The surface this binder covered was a run of beta strands and their adjoining loops, where exposed phenylalanines and isoleucines lay alongside arginines and aspartates. It belonged to a calcium-binding protein from Streptosporangiaceae, and the sequence used may be just one domain of that protein.

Target sequence: MNLSISRRNGVRALATGALLVISAATAAAPAQAQAQMFTNVTAISGKLSVNAGDVGDNITINVDGNSLVVRNFNDTITAGSFTCTNVDVRTVRCDSAGITSILVNSKGGADTVANNTGLQSRVFLGPGVDVFTGGSARDFVNGDGSSDRILGRGGSDIIIGDAGASDLADGGTGTDFCNAETETSCEGDA

The starting design was an 83-residue minibinder that rested its second and third helices on this surface.

Starting sequence: SIMGELKMMMRKLNKLEKATPASRDFLLKQIRELRQVIRLNMFLLREALREKNGKKRKKEMKFVESLSKWIKMTFADIMEEAQ

Structure prediction before any mutation:
Amino acid sequence: MNLSISRRNGVRALATGALLVISAATAAAPAQAQAQMFTNVTAISGKLSVNAGDVGDNITINVDGNSLVVRNFNDTITAGSFTCTNVDVRTVRCDSAGITSILVNSKGGADTVANNTGLQSRVFLGPGVDVFTGGSARDFVNGDGSSDRILGRGGSDIIIGDAGASDLADGGTGTDFCNAETETSCEGDA
Amino acid sequence: SIMGELKMMMRKLNKLEKATPASRDFLLKQIRELRQVIRLNMFLLREALREKNGKKRKKEMKFVESLSKWIKMTFADIMEEAQ
């Protein structure tokens, strides 16, 4: 019986009905109750995927020769596919062959994410005060909640601050579309 | 046509969202965001087709075409992830 199913998940659960008759059912709550304690990295099907946990992360994605190197300076990081290998507890190296895009889900916490590659990215910053810095290719960035600072840099970027009171979007070079409370170097509203 | 492809992908994403369990919250978020980008590109396409200045229209169409390629790649990624 998990009755402190928190308001932070509209899905409650229940796990339970052993001793008591409270049924119910509820949609279980708690995939969200299990905070991921590490960042998981996969490189499959042409996509580098970085899935962080709900702690504040500091993630960089860089190129080193024929590899993509993903670091999280604030949390442990793990290789989640055979195309990737842990270099240490903060660093995963993946074979870049065939990888054409990046997907990042940094989830909650105050996160910093930098795409220092020439690969296009889709980045979901999640709740928290977040910072994103893009590379030279198209980046799509959703700030989600709270006040975020999003720098597209190069490429033709789409920056959506979403539900934040004071999101800042700087499109950088290229033709950029932004929807944020403060916009710099954006050619149109997204 | 670009508009026809965008409309088709929109219909498929709407169907996929209805079929996707609420527990797959990140997949649902990706579906909803791609629909927003598709709507943006439909709007940009309509504006480009109304533009009378040929040089400006050509630049606007180039952006719409580039974004359409990105949408198609992302759509394929989402459909694969949903399987």

Each variant was made from the running best and compared with it. All structures and binding effects described here were computed, and none were measured.

## Variant 1: Gln30→Arg and Glu81→Leu

In the binder's second helix, Gln30 hydrogen-bonded to target Arg122 and lay against Phe124, while binder Glu81, in the third, only grazed target Lys47. With arginine and leucine in their places, the variant ranked lower than the start. It had no reliable binding pose. Arg30 may have repelled the target's arginine, but the two mutations' effects could not be separated.

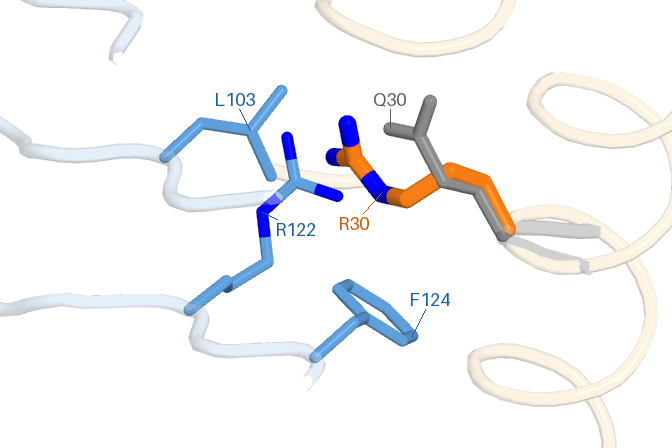
Gln30→Arg, overlaid on the earlier pose, with the old side chain in gray, the new one in orange, and target Leu103, Arg122 and Phe124 in blue. Throughout, dashed lines are the polar contacts of just the one model drawn; the discussion ignores those that don't recur across predictions.

## Variant 2: Leu40→Ser

Farther along the second helix, binder Leu40 touched target Ala190. Serine here was expected to reduce affinity. The binder could not be placed with confidence, though a small polar group would plausibly cover this nonpolar spot less well.

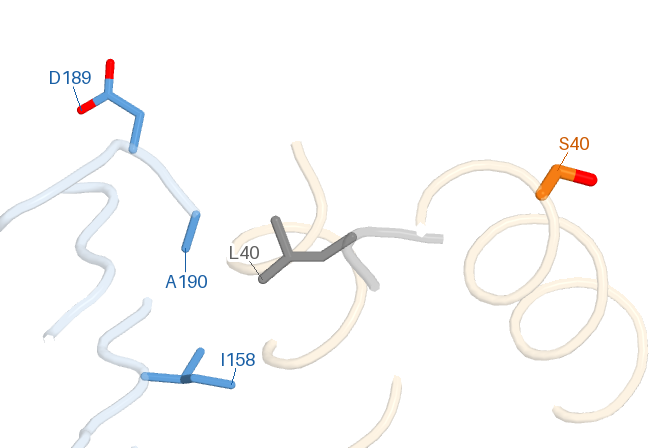
Leu40→Ser, overlaid on the earlier pose, near target Ile158, Asp189 and Ala190.

## Variant 3: Leu67→Tyr

Leu67, on the binder's third helix, sat against target Ile158. The tyrosine variant underperformed in silico. Its pose was uncertain, so we can only suspect that the larger, hydroxyl-tipped ring fitted poorly.

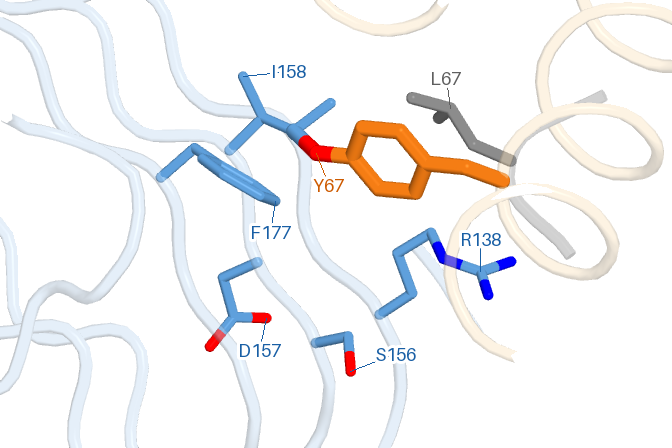
Leu67→Tyr with target Arg138, Ile158 and Phe177.

## Variant 4: Gln30→Ser

Binder Gln30, the partner of target Arg122 and Phe124, was now changed alone, to serine. The result was a predicted loss. No dependable pose emerged, but serine was probably too short to reach both partners.

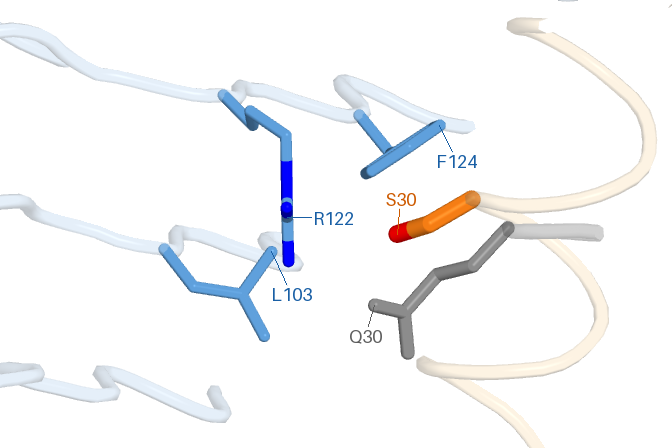
Gln30→Ser with target Leu103, Arg122 and Phe124.

## Variant 5: Phe26→Leu and Thr74→Ser

Phe26, in the binder's second helix, nestled against target Leu103, Asn105 and Phe124, and Thr74, in its third, met target Arg122. Shrinking them to leucine and serine gave a variant predicted to bind worse. Its contacts could not be read reliably, and either mutation might have cost some packing.

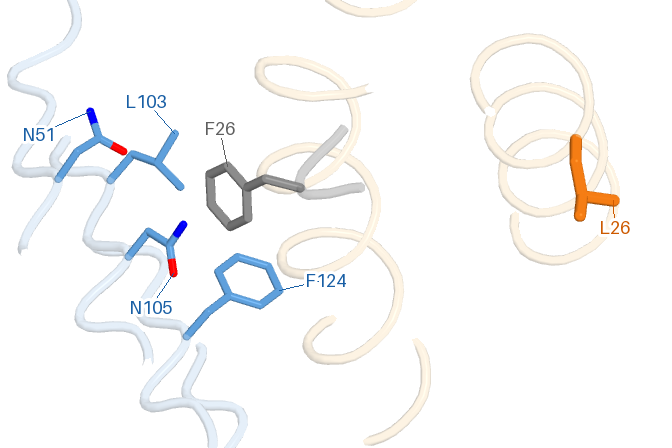
Phe26→Leu, overlaid on the earlier pose, near target Leu103, Asn105 and Phe124.

## Variant 6: Phe26→Asn

Here binder Phe26 alone was replaced, exchanging the ring that touched target Leu103, Asn105 and Phe124 for a small amide. This variant ranked lower, leaving the start as the running best. The pose was unresolved, but asparagine likely offered too little surface to stand in for the ring.

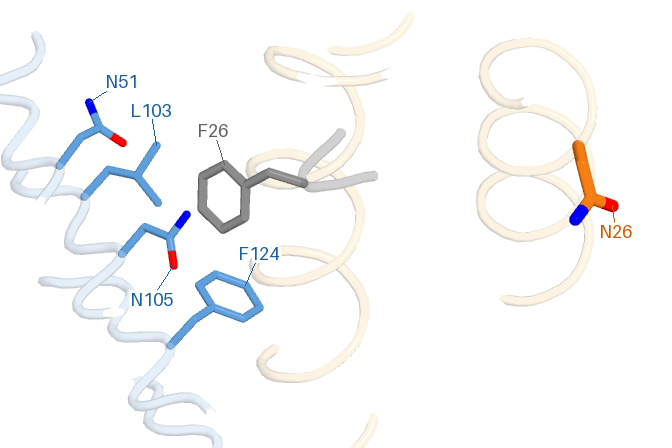
Phe26→Asn, overlaid on the earlier pose, beside target Leu103, Asn105 and Phe124.

## Variant 7: Glu33→Phe

Glu33, in the binder's second helix, lay across target Phe124 and Phe140 and hydrogen-bonded to Asn142. The phenylalanine variant outperformed the start in silico by a wide margin and became the running best.

The ring kept those neighbors, without the hydrogen bond, and also reached target Val141 and Ile160. The pose shifted, bringing binder Leu67 onto target Phe140 and taking binder Trp70 off target Arg138. Burying a carboxylate means stripping away its water, so this largely hydrophobic patch probably suited a nonpolar side chain much better.

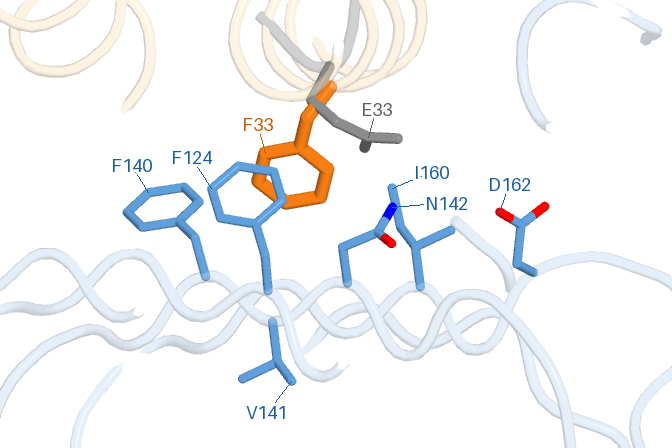
Glu33→Phe among target Phe124, Phe140, Val141, Asn142 and Ile160.

## Variant 8: Arg32→Gln

The neighboring binder residue, Arg32, had no lasting contact with the target. Glutamine left predicted binding about the same and was not carried forward. It found no steady partner either, which likely explains the indifference.

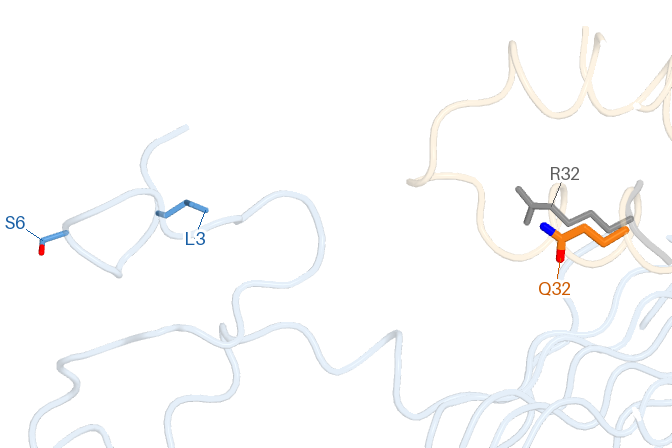
Arg32→Gln with target Leu3 and Ser6.

## Variant 9: Phe33→Met

Methionine next replaced binder Phe33, which spanned target Phe124, Phe140, Val141, Asn142 and Ile160. The two designs ranked about level, and phenylalanine stayed. Methionine still touched target Phe124, Phe140 and Val141, suggesting that hydrophobic bulk mattered more here than aromaticity.

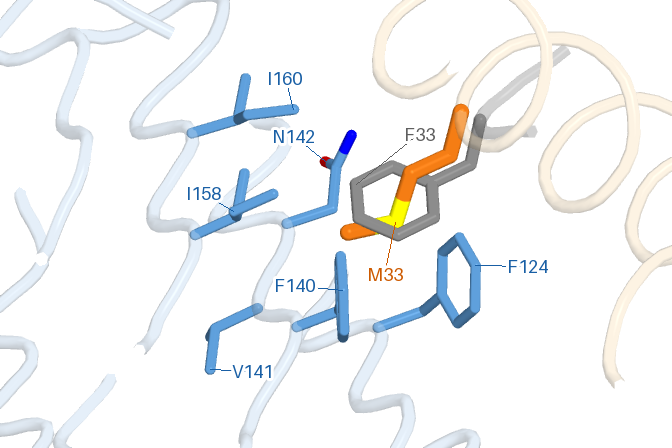
Phe33→Met with target Phe124, Phe140, Val141 and Ile160.

## Variant 10: Phe26→Met

The same exchange was made at binder Phe26, over target Leu103, Asn105 and Phe124. The predicted loss was large. Methionine touched the same residues, so the contacts alone did not explain it. Perhaps this site favored a flat, rigid ring, which would also fit the leucine and asparagine variants.

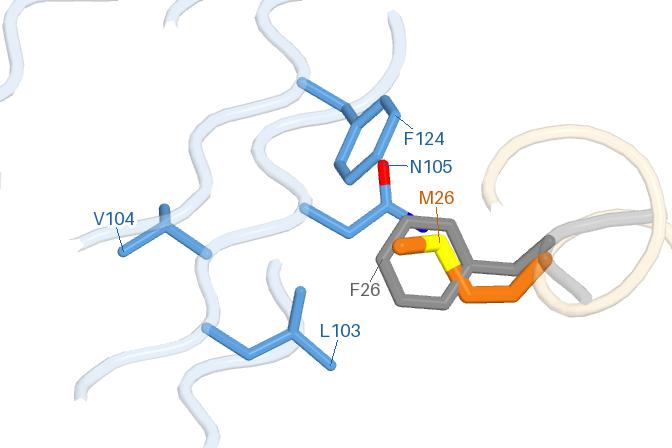
Phe26→Met with target Leu103, Val104, Asn105 and Phe124.

## Variant 11: Glu17→Tyr and Gln30→Glu

Glu17, in the binder's first helix, had no steady target partner. Binder Gln30 now touched target Leu103 and Phe124 while hydrogen-bonding to Arg122. Together, the mutations to tyrosine and glutamate were expected to reduce affinity.

Tyr17 made no lasting contact, while Glu30 formed a salt bridge with target Arg122, kept Phe124 and lost Leu103. The cost of a charge beside nonpolar residues may have outweighed the bridge, although an effect of Tyr17 could not be excluded.

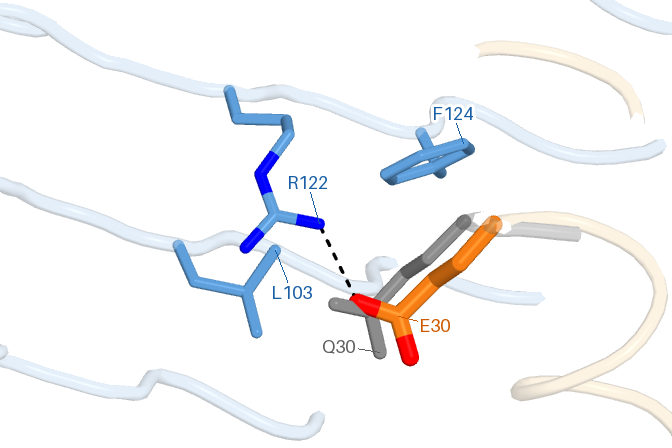
Gln30→Glu with target Leu103, Arg122 and Phe124.

## Variant 12: Phe33→Lys

Binder Phe33, seated on the patch around target Phe124 and Phe140, became lysine. This variant underperformed the running best in silico.

Lysine formed a salt bridge with target Asp162 but gave up Val141 and Ile160. As the pose moved, binder Leu40 left target Ile158 and binder Leu67 left target Phe140, although binder Trp70 and Glu80 regained target Arg138 and Ser45, respectively. The added polar contacts apparently did not repay the lost hydrophobic packing.

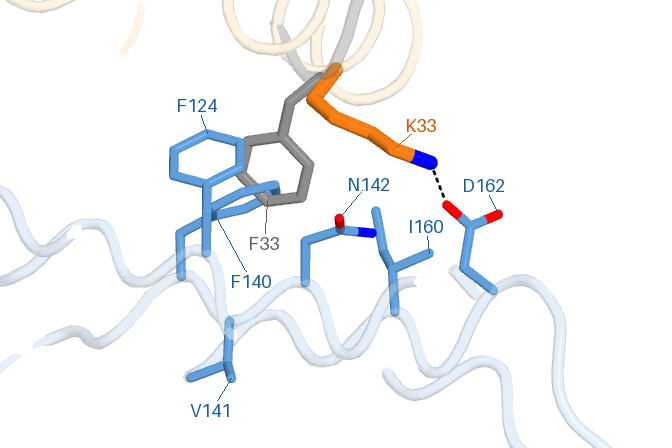
Phe33→Lys with target Phe124, Phe140, Asn142 and Asp162.

## Variant 13: Gln36→Arg

One turn along the second helix, binder Gln36 leaned on target Ile160. With arginine there, the variant was predicted to bind better and became the running best. Arg36 kept that contact and added a salt bridge to target Asp162. Lys33 had reached the same aspartate, but position 36 probably offered the better route because Phe33 stayed on the hydrophobic patch.

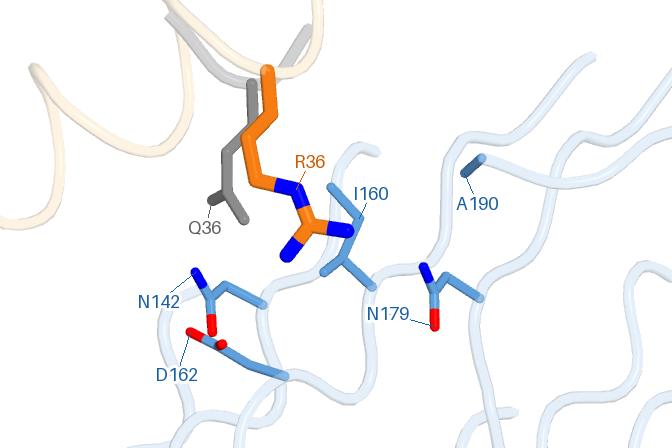
Gln36→Arg with target Asn142, Ile160 and Asp162.

## Variant 14: Phe33→Gln

With Arg36 in place, glutamine replaced binder Phe33, whose contacts ran from target Phe124 and Phe140 to Ile160. The variant ranked lower. Gln33 hydrogen-bonded to target Asn142 and touched Phe124, but lost Phe140, Val141 and Ile160. Even an uncharged polar side chain thus seemed a poor substitute for a hydrophobic one.

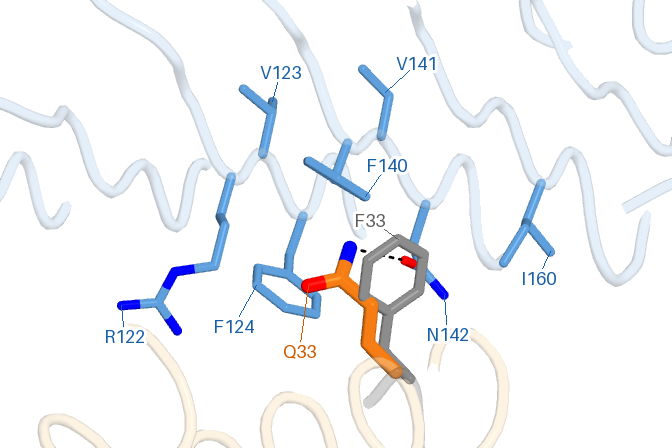
Phe33→Gln with target Phe124, Phe140, Asn142 and Ile160.

## Variant 15: Trp70→Asp and Thr74→Met

On the binder's third helix, Trp70 lay against target Arg122 and Phe140, and binder Thr74 also touched that arginine. Changing them to aspartate and methionine brought a predicted gain, and both mutations were kept.

Asp70 formed a salt bridge with target Arg138 and a hydrogen bond with Gln120, while still touching Phe140. Met74 covered target Arg122 and Phe140, and binder Leu67 gained contact with target Arg138. Methionine may have taken over the tryptophan's packing while aspartate engaged the polar loops, but neither mutation was tested alone.

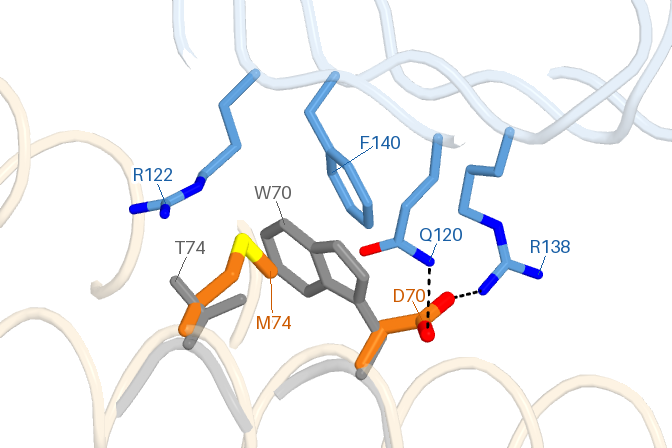
Trp70→Asp and Thr74→Met with target Gln120, Arg122, Arg138 and Phe140.

## What the predictions favored

The overall best was variant 15, which carried Glu33→Phe, Gln36→Arg, Trp70→Asp and Thr74→Met. It ranked far higher than the start, and its interface was predicted with confidence.

Final sequence: SIMGELKMMMRKLNKLEKATPASRDFLLKQIRFLRRVIRLNMFLLREALREKNGKKRKKEMKFVESLSKDIKMMFADIMEEAQ

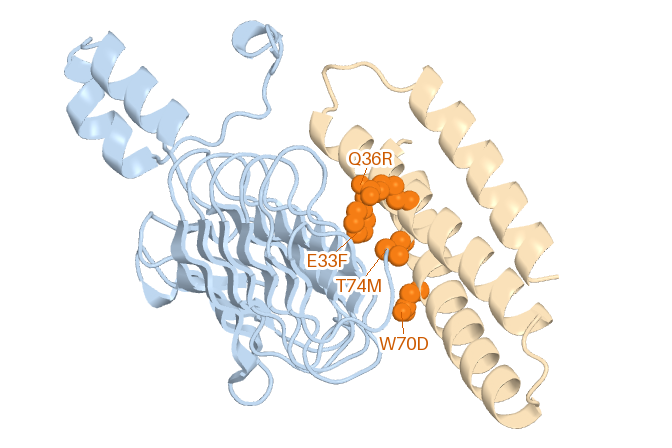
The final complex, with the target in pale blue, the binder in pale orange, and side chains that differ from the start as orange spheres.

The predictions favored a binder that covered the target's exposed strands with hydrophobic side chains. That meant phenylalanine at binder position 26, over target Leu103 and Phe124, and phenylalanine or methionine at 33, over target Phe124 and Phe140. Glutamine at binder position 30 and leucine at 40 and 67 were preferred to the few alternatives tried.

Around that center, the favored design paired charges: binder Arg36 with target Asp162, and binder Asp70, accompanied by Met74, with target Arg138. Binder Lys29 and Asp77 also made salt bridges, and binder Val37, Leu44 and Phe63 added packing, though none of these five was varied.

The predictions argued against shrinking the side chains at binder positions 26, 30 and 40, against methionine at 26 or tyrosine at 67, and against a polar or charged residue at 33, even one that gained a hydrogen bond or salt bridge.